Working through a minibinder for a Peptidase A9 domain protein, one round at a time

The surface to cover here is a mixed one. The starting binder lays its second helix over a greasy patch on the target made of I34, L39, I55 and L57, with D35 and H36 at its edge. Around that patch the target is strongly basic: K43 and R46 lie to one side, K54 and K58 to the other. A binder therefore has to fill a nonpolar hollow and answer a ring of positive charge.

The target is a Peptidase A9 domain-containing protein from Bacteria, possibly one domain of a longer chain.

Target sequence: MSKYNPLWQHLQNNKTDLITLSFDEIKDILGFPIDHSFLNYKKETRIYGYEVKKIFLKEKKIVFVKYEG

The binder is a 92-residue minibinder, mostly helical.

Starting binder: MEKSAEELKREFLELAREDVEQAYFFVLQHLIELEDEEEGESEVPLNEESLEFLRFAIEYLRKHFPEEKPELLEEAERMLRRFERKYEERNQ

In silico complex, binder last:
């Protein structure tokens, strides 16, 4: 379980096919802001049924989609 | 969906004007996507456009932010050299 577990749980509880979260929303969920270290753990989302589709650094949001393997 | 080197450079420079963390995030994201492409999990191809962009961005970080994140800079340079060698071997 990584420091990103609260975010993964949030995705799993949402249950929609596509989830977009702003960096501010993610910070509220995690208690700390997103930075480059997130990249080392982004595949961890697959355990919770989602994958990172795209990180929009300029728009400051991340799009997650359901992971079907 | 494939971005040109010029489009990537423009986006990188916009992020770098905001702060060095976002610039590094963008570069590292691109490098990790190249690793993921090796496993068939990314749409970012290892080609001349990607390498041209990465060389530009990493040189920019070295020139303008040499002391901000030295360990990340060294990691990014190491990853770029690996992909440059892979690309050269593929084209021989």
């Amino acid at each position: 379980m990584s420091k990103y577990n609260p975010l993964w749980q949030h995705l799993q509880n949402n249950k929609t096919d596509l989830i977009t979260l702003s960096f501010d929303e993610i910070k509220d969920i995690l208690g700390f802001p997103i930075d480059h270290s997130f990249l080392n753990y982004k595949k961890e989302t697959r355990i919770y049924g989602y994958e990172v589709k795209k990180i929009f650094l300029k728009e400051k949001k991340i799009v997650f989609v359901k992971y079907e393997g | 969906m494939e971005k040109s080197a010029e489009e990537l450079k423009r986006e990188f420079l916009e992020l770098a004007r905001e702060d060095v963390e976002q610039a590094y995030f963008f570069v590292l994201q691109h490098l990790i996507e190249l690793e993921d492409e090796e496993e068939g999990e990314s749409e970012v191809p290892l080609n001349e456009e990607s390498l041209e962009f990465l060389r530009f961005a990493i040189e920019y970080l070295r020139k303008h932010f040499p002391e901000e994140k030295p360990e990340l800079l060294e990691e990014a340079e190491r990853m770029l050299r690996r992909f440059e060698r892979k690309y050269e071997e593929r084209n021989q």

The structures are computed models, and every verdict on binding is also a calculation, based on how a structure prediction model rated the interface; nothing was measured in a lab. Each round put two mutations on the incumbent, the best design so far, and compared the result with it.

Round 1 tried E21K and F25V, both on the binder's helix 2. F25 was the central plug, touching the target's I34, D35, H36, L39, I55 and L57. E21 sat against D35, an awkward pairing of two negative charges, but its side chain also hydrogen-bonded to the backbone of H36. The double mutant ranked far worse, and the incumbent stayed. The model no longer settled on a binding position, so there are no new contacts to read. Valine is much smaller than phenylalanine and probably underfilled the hollow, though the round can't separate that from the loss of E21.

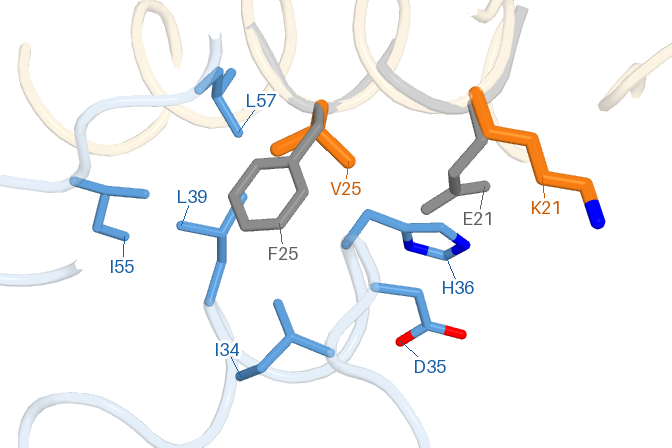
F25V and E21K laid onto the earlier design's pose, old side chains gray and new ones orange, with the target's I34, D35, H36, L39, I55 and L57 in blue. In every panel, a dashed line is a polar contact in that particular model; some don't hold up in repeat predictions, and the text doesn't count them.

Round 2 paired E18K with Q29D. E18, on helix 1, came only marginally near the target's K60, while Q29 on helix 2 lay against L39 and I55. By the score the variant was far inferior, so the incumbent was kept. Again no dependable placement came out. E18K puts a positive charge near a lysine and Q29D puts a full charge against two nonpolar residues; either could plausibly hurt.

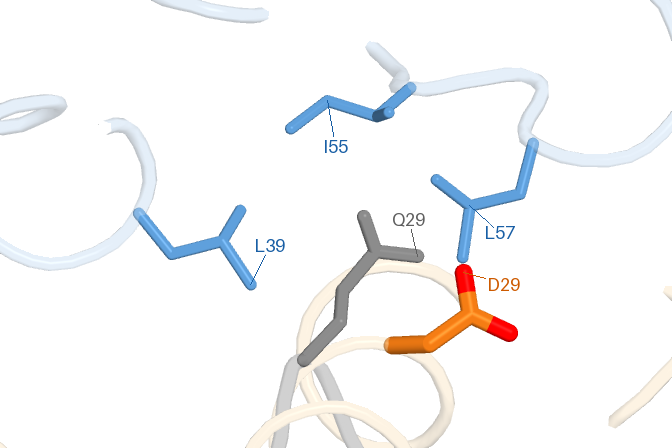
Q29D beside the target's L39, I55 and L57.

Round 3 combined L15Y and F25I. L15 on helix 1 packed against the target's L57 and K58; F25 was still the central plug. The modelled interface deteriorated badly and the incumbent was unchanged. The predicted docking fell apart, leaving no contacts to compare. Isoleucine is nonpolar but smaller than phenylalanine and not aromatic, which may leave the hollow partly empty. L15Y could have contributed too.

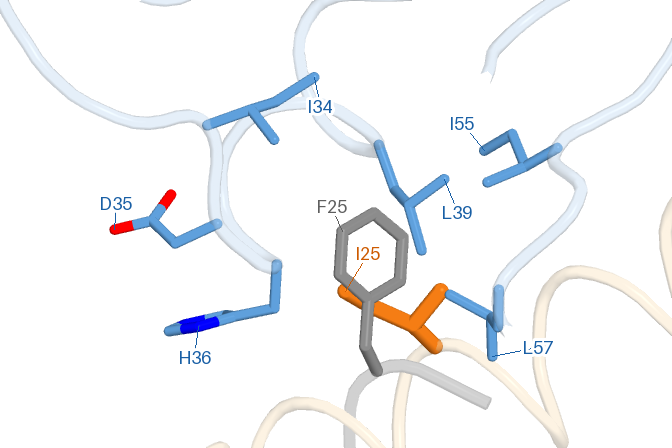
F25I among the target's I34, D35, H36, L39, I55 and L57.

Round 4 tested E14Q and F26M. E14 on helix 1 formed a salt bridge with the target's K58, and F26 on helix 2 rested on L57. This pair scored far below the incumbent, which carried on. The model could not place the binder with any certainty. Glutamine is similar in size to glutamate but uncharged, so losing the attraction to K58 is one likely cause; this round alone can't clear or blame F26M.

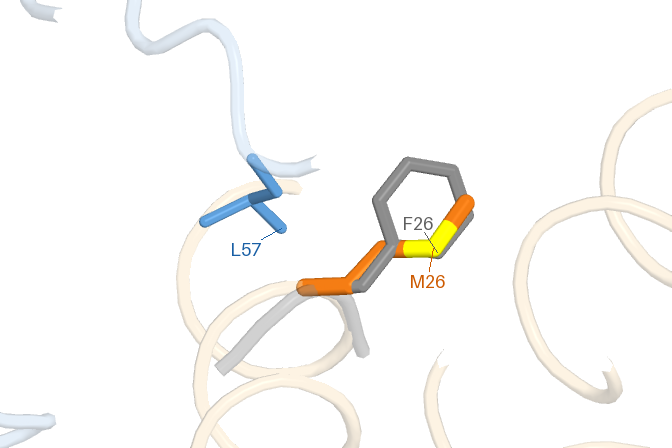
F26M next to the target's L57.

Round 5 went back to two earlier positions with E21P and F25E. E21 still had its hydrogen bond to the H36 backbone, and F25 still filled the nonpolar hollow. The result was predicted to weaken binding severely, and the incumbent stood. No trustworthy pose remained. A charged glutamate is a poor match for I34, L39, I55 and L57, while proline tends to disturb a helix, so the blame can't be divided.

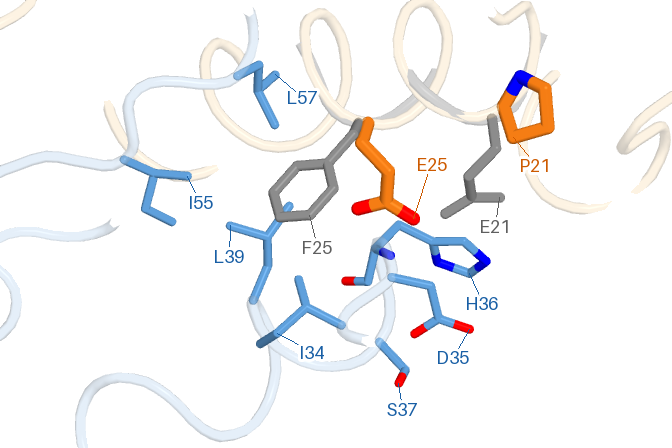
F25E and E21P laid onto the earlier design's pose, with the target's I34, D35, H36, S37, L39, I55 and L57.

Round 6 changed F25W and I32T, both on helix 2. F25 had the contacts described above; I32 packed on the target's L39. This variant ranked better and became the incumbent. W25 kept every contact F25 had and added F23, while T32 only grazed L39 and K42. Q29, not mutated, now hydrogen-bonded through its side chain to the backbone of I55. The larger aromatic ring probably fills the hollow more fully, though I32T came along and its share is unknown.

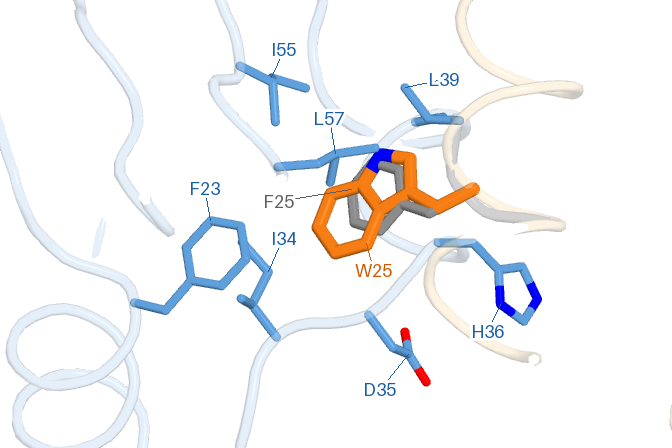
F25W with the target's F23, I34, D35, H36, L39, I55 and L57.

Round 7 moved away from the interface with L31M on helix 2 and M79R on helix 4. Neither original residue had a lasting contact with the target. The variant scored above the incumbent and replaced it. M31 and R79 don't touch the target either, so the contacts offer no explanation for the gain.

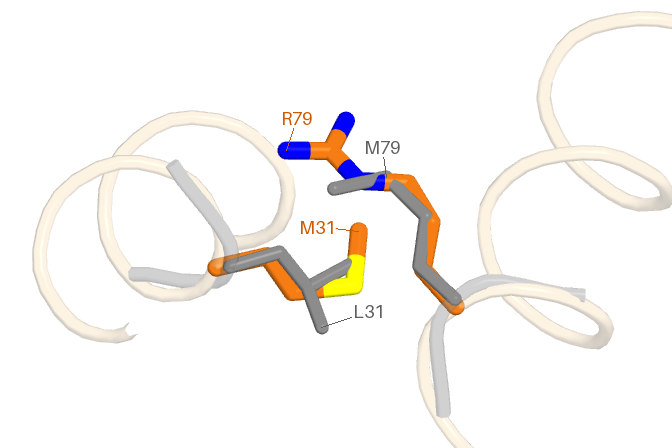
L31M and M79R, with no target residue close enough to be drawn.

Round 8 tried E14L and W25N on the new incumbent. E14 held its salt bridge with K58, and W25 spanned F23, I34, D35, H36, L39, I55 and L57. The outcome was far worse by rank, and the incumbent remained. The predicted complex lost its definition. Asparagine is small and polar, a weak substitute for tryptophan in a nonpolar hollow, but E14L also gave up a charge facing a lysine.

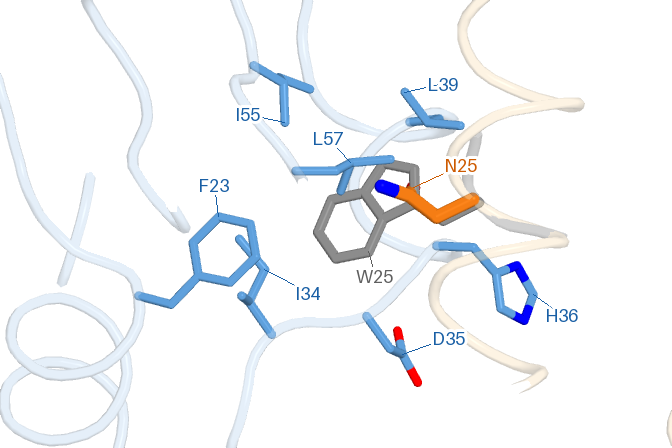
W25N laid onto the earlier design's pose, with the target's F23, I34, D35, H36, L39, I55 and L57.

Round 9 combined E14P with L28V. E14 was paired with K58, and L28 on helix 2 packed on the target's H36. The modelled interface was much poorer, so nothing was carried forward. P14 had no stable contact with the target, V28 shifted from H36 to L39, and the neighbouring E21 lost its packing on H36. Proline has no charge to offer K58, which probably accounts for part of the drop.

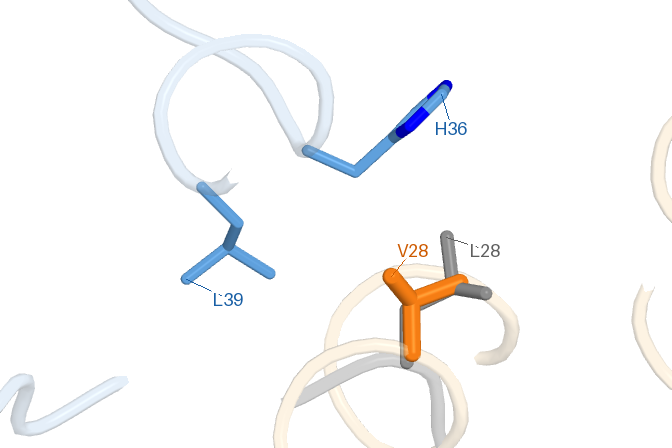
L28V near the target's H36 and L39.

Round 10 joined Q22L and F26M on helix 2. Q22 only brushed the target's F23 and L57, and F26 packed on L57. The pair was predicted to strengthen binding and became the new incumbent. M26 still packed on L57, L22 lightly met L57 and K60, and the unmutated E18 gained a salt bridge with K60. Methionine is nonpolar like phenylalanine, so it can plausibly keep the L57 contact. F26M had also been in round 4, so it is at least tolerable in this newer background.

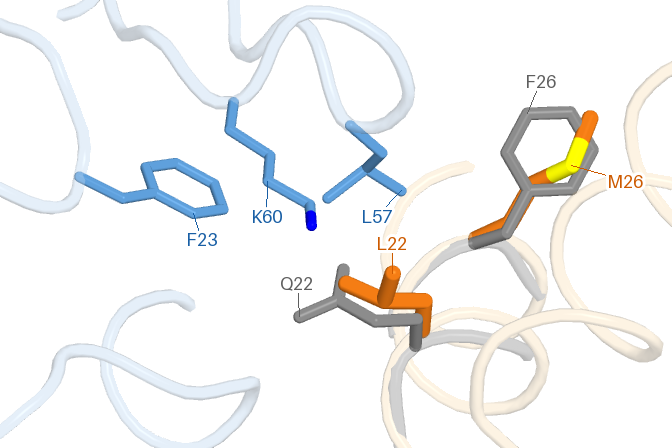
Q22L and F26M with the target's F23, L57 and K60.

Round 11 tested S4T, in a loop with no lasting target contact, and Q29Y. Q29 packed on L39 and I55 and hydrogen-bonded to the I55 backbone. The score barely moved, and the incumbent was retained. Y29 kept the same packing and the same hydrogen bond, while T4 stayed out of contact. Tyrosine, like glutamine, offers both bulk and a polar group, which may be why the swap was neutral.

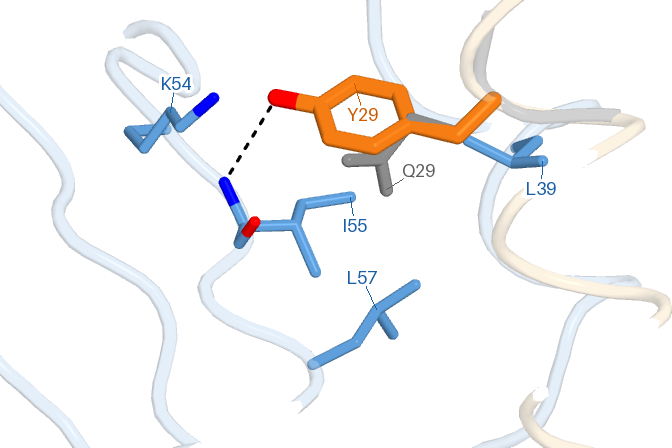
Q29Y beside the target's L39, K54, I55 and L57.

Round 12 put V20P together with L28F. V20 had no steady contact with the target; L28 packed on H36. The variant was inferior by the score and was dropped. F28 made only a faint contact with L39, P20 touched nothing, and E21 lost its packing on H36. Phenylalanine is bulkier than leucine and may fit poorly here, but a proline within helix 2 is an equally reasonable suspect.

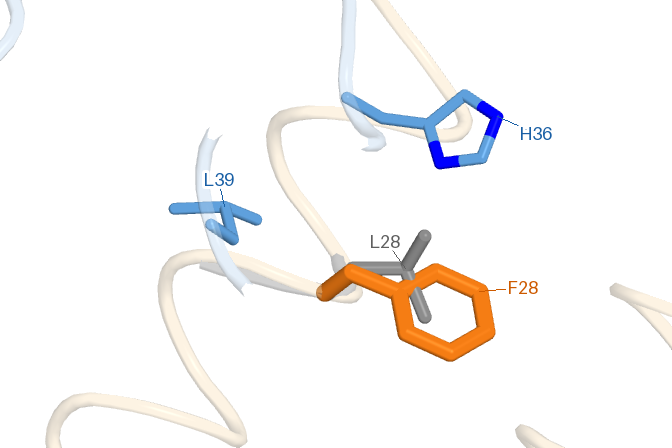
L28F near the target's H36 and L39.

Round 13 paired W25N with T32D. W25 was the central plug, and T32 lay at the margin near L39 and K42. This ranked far below the incumbent, which stayed in place. The model gave no reliable arrangement of the two chains. As in round 8, a small polar residue at 25 is the likely weakness, although T32D was also present.

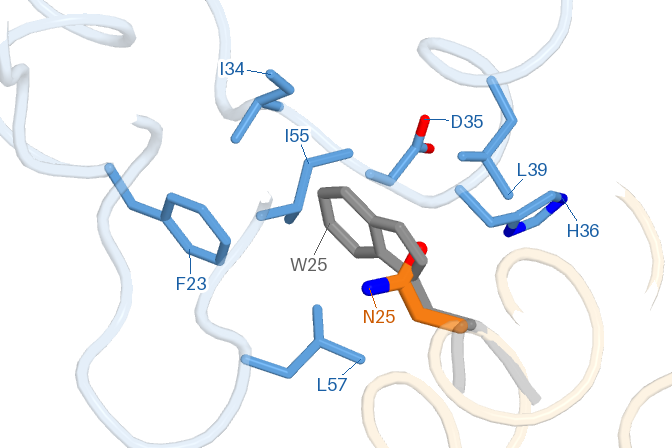
W25N laid onto the earlier design's pose, with the target's F23, I34, D35, H36, L39, I55 and L57.

Round 14 returned to L28F, this time with N47P, a loop position away from the target. L28 was packed on H36. The modelled interface got worse, and the incumbent held. F28 did pack on H36 here and P47 made no contact, so the listed contacts don't explain the loss.

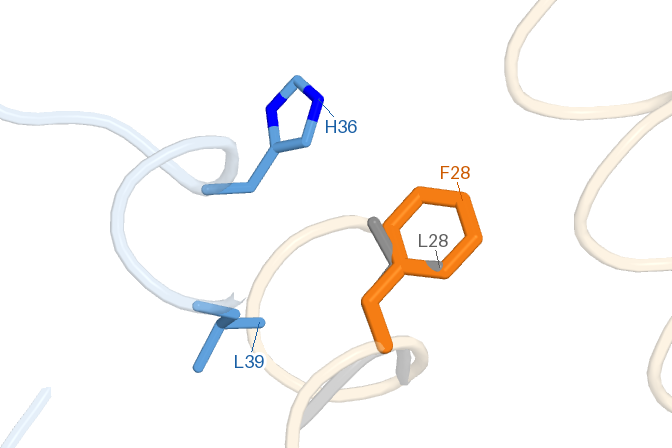
L28F against the target's H36 and L39.

Round 15 tried L15T and E39D. L15 packed on L57 and K58, and E39 on helix 2 formed a salt bridge with the target's K43. The variant was predicted to bind less well, so the incumbent was kept. T15 lost its contact, and D39 was left only near K43. E18 lost its bridge to K60, and E21 its hydrogen bond to the H36 backbone. Both new side chains are shorter than the old ones, which may be why they no longer engaged.

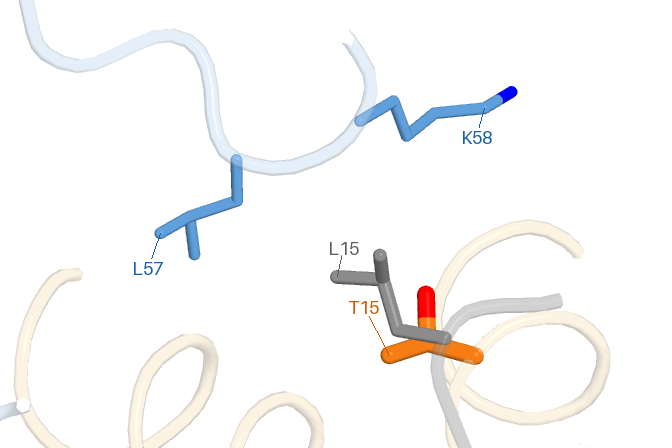
L15T with the target's L57 and K58.

Round 16 changed Q29L and E39W. Q29 had its packing and its hydrogen bond to the I55 backbone; E39 had its salt bridge with K43. The pair scored lower, and the incumbent was untouched. L29 still packed on L39 and I55 but lost the hydrogen bond, and W39 had no settled contact. Both replacements remove polar interactions, a plausible cause, though not one that can be assigned to either mutation.

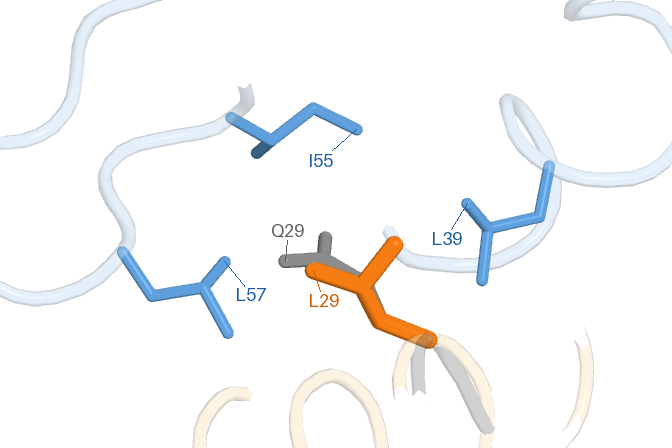
Q29L beside the target's L39, I55 and L57.

Round 17 tested E14Y and L22Q, the latter restoring the starting residue at 22. E14 was bridged to K58, and L22 lightly touched L57 and K60. By rank the result was worse, and the incumbent survived. Y14 packed on K58 without a salt bridge, while Q22 went back to brushing F23 and L57. Swapping charge attraction for simple packing on a lysine probably cost something, but L22Q may have as well.

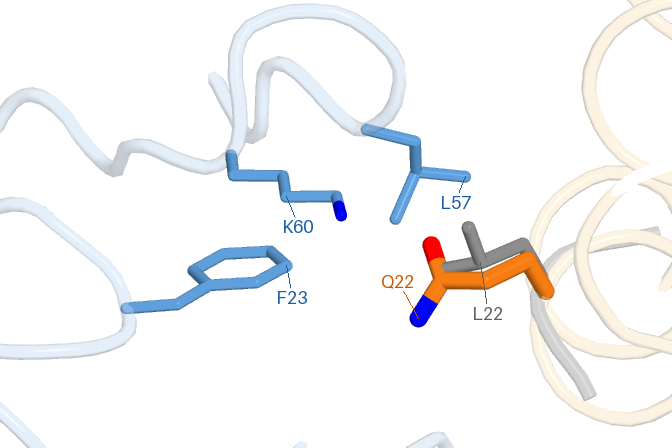
L22Q with the target's F23, L57 and K60.

Round 18 combined W25Y with L72I. W25 covered its seven target residues, and L72 on helix 4 packed on H36. The score fell a long way, and the incumbent was kept. Y25 lost F23 and I34 but held the other five, I72 still packed on H36, and E21 lost its hydrogen bonds to H36. Tyrosine is aromatic but smaller than tryptophan and more polar, which fits the reduced coverage.

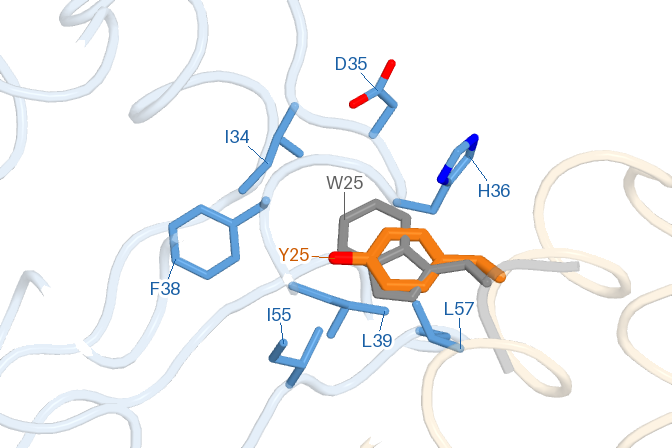
W25Y with the target's I34, D35, H36, F38, L39, I55 and L57.

Round 19 paired E14F and L28E. E14 was bridged to K58, and L28 packed on H36. The variant was predicted to weaken binding greatly and was not adopted. F14 packed on K58, E28 hydrogen-bonded to H36 and packed on L39, but E18 lost its bridge to K60 and E21 its hydrogen bonds to H36. The new contacts evidently didn't make up for the lost ones; removing the charge opposite K58 is one likely factor.

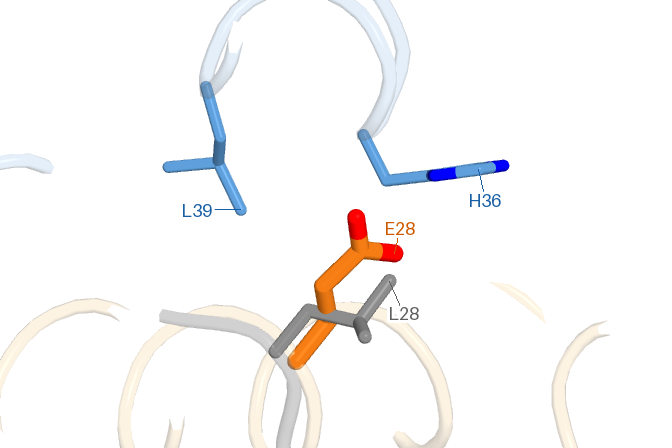
L28E near the target's H36 and L39.

That leaves the round 10 design as the best overall, ranked far better than the start. It carries Q22L, F25W, F26M, L31M, I32T and M79R.

Best design: MEKSAEELKREFLELAREDVELAYWMVLQHMTELEDEEEGESEVPLNEESLEFLRFAIEYLRKHFPEEKPELLEEAERRLRRFERKYEERNQ

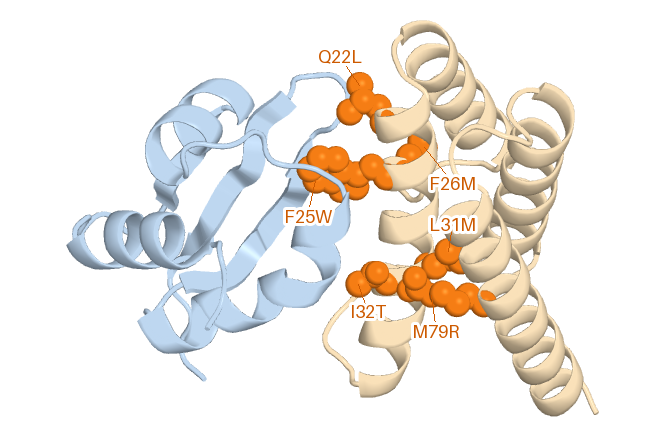
The whole final complex, target pale blue and binder pale orange, with the side chains that differ from the start as orange spheres.

So what does this target want? The predictions favor a large, mostly nonpolar aromatic at position 25, over the hollow formed by F23, I34, L39, I55 and L57. Tryptophan did best and phenylalanine was workable; valine, isoleucine, tyrosine, asparagine and glutamate all sat in losing pairs. Next to it, 26 should stay nonpolar to cover L57, and methionine serves.

Position 29 seems to suit a side chain that packs on L39 and I55 and also hydrogen-bonds to the I55 backbone: glutamine or tyrosine, with aspartate and leucine both in losing pairs. Leucine at 28 is the safest choice beside H36, since valine, phenylalanine and glutamate all came with losses. Leucine at 15 also looks worth keeping against L57 and K58.

Around the rim, keep the acids. E14 faces K58, E18 faces K60, D36 faces K42 and K43, E39 faces K43, and E41 faces K43 and R46. Every replacement tried at 14, whether polar, nonpolar or aromatic, was in a losing pair, and so was each one at 18 and 39. E21 is worth keeping for its hydrogen bonds to H36, despite its closeness to D35. Avoid small or charged residues in the hollow, added positive charge facing the lysines, and proline in the contacting helices. Most of these lessons come from paired mutations, so treat them as strong hints, not isolated effects.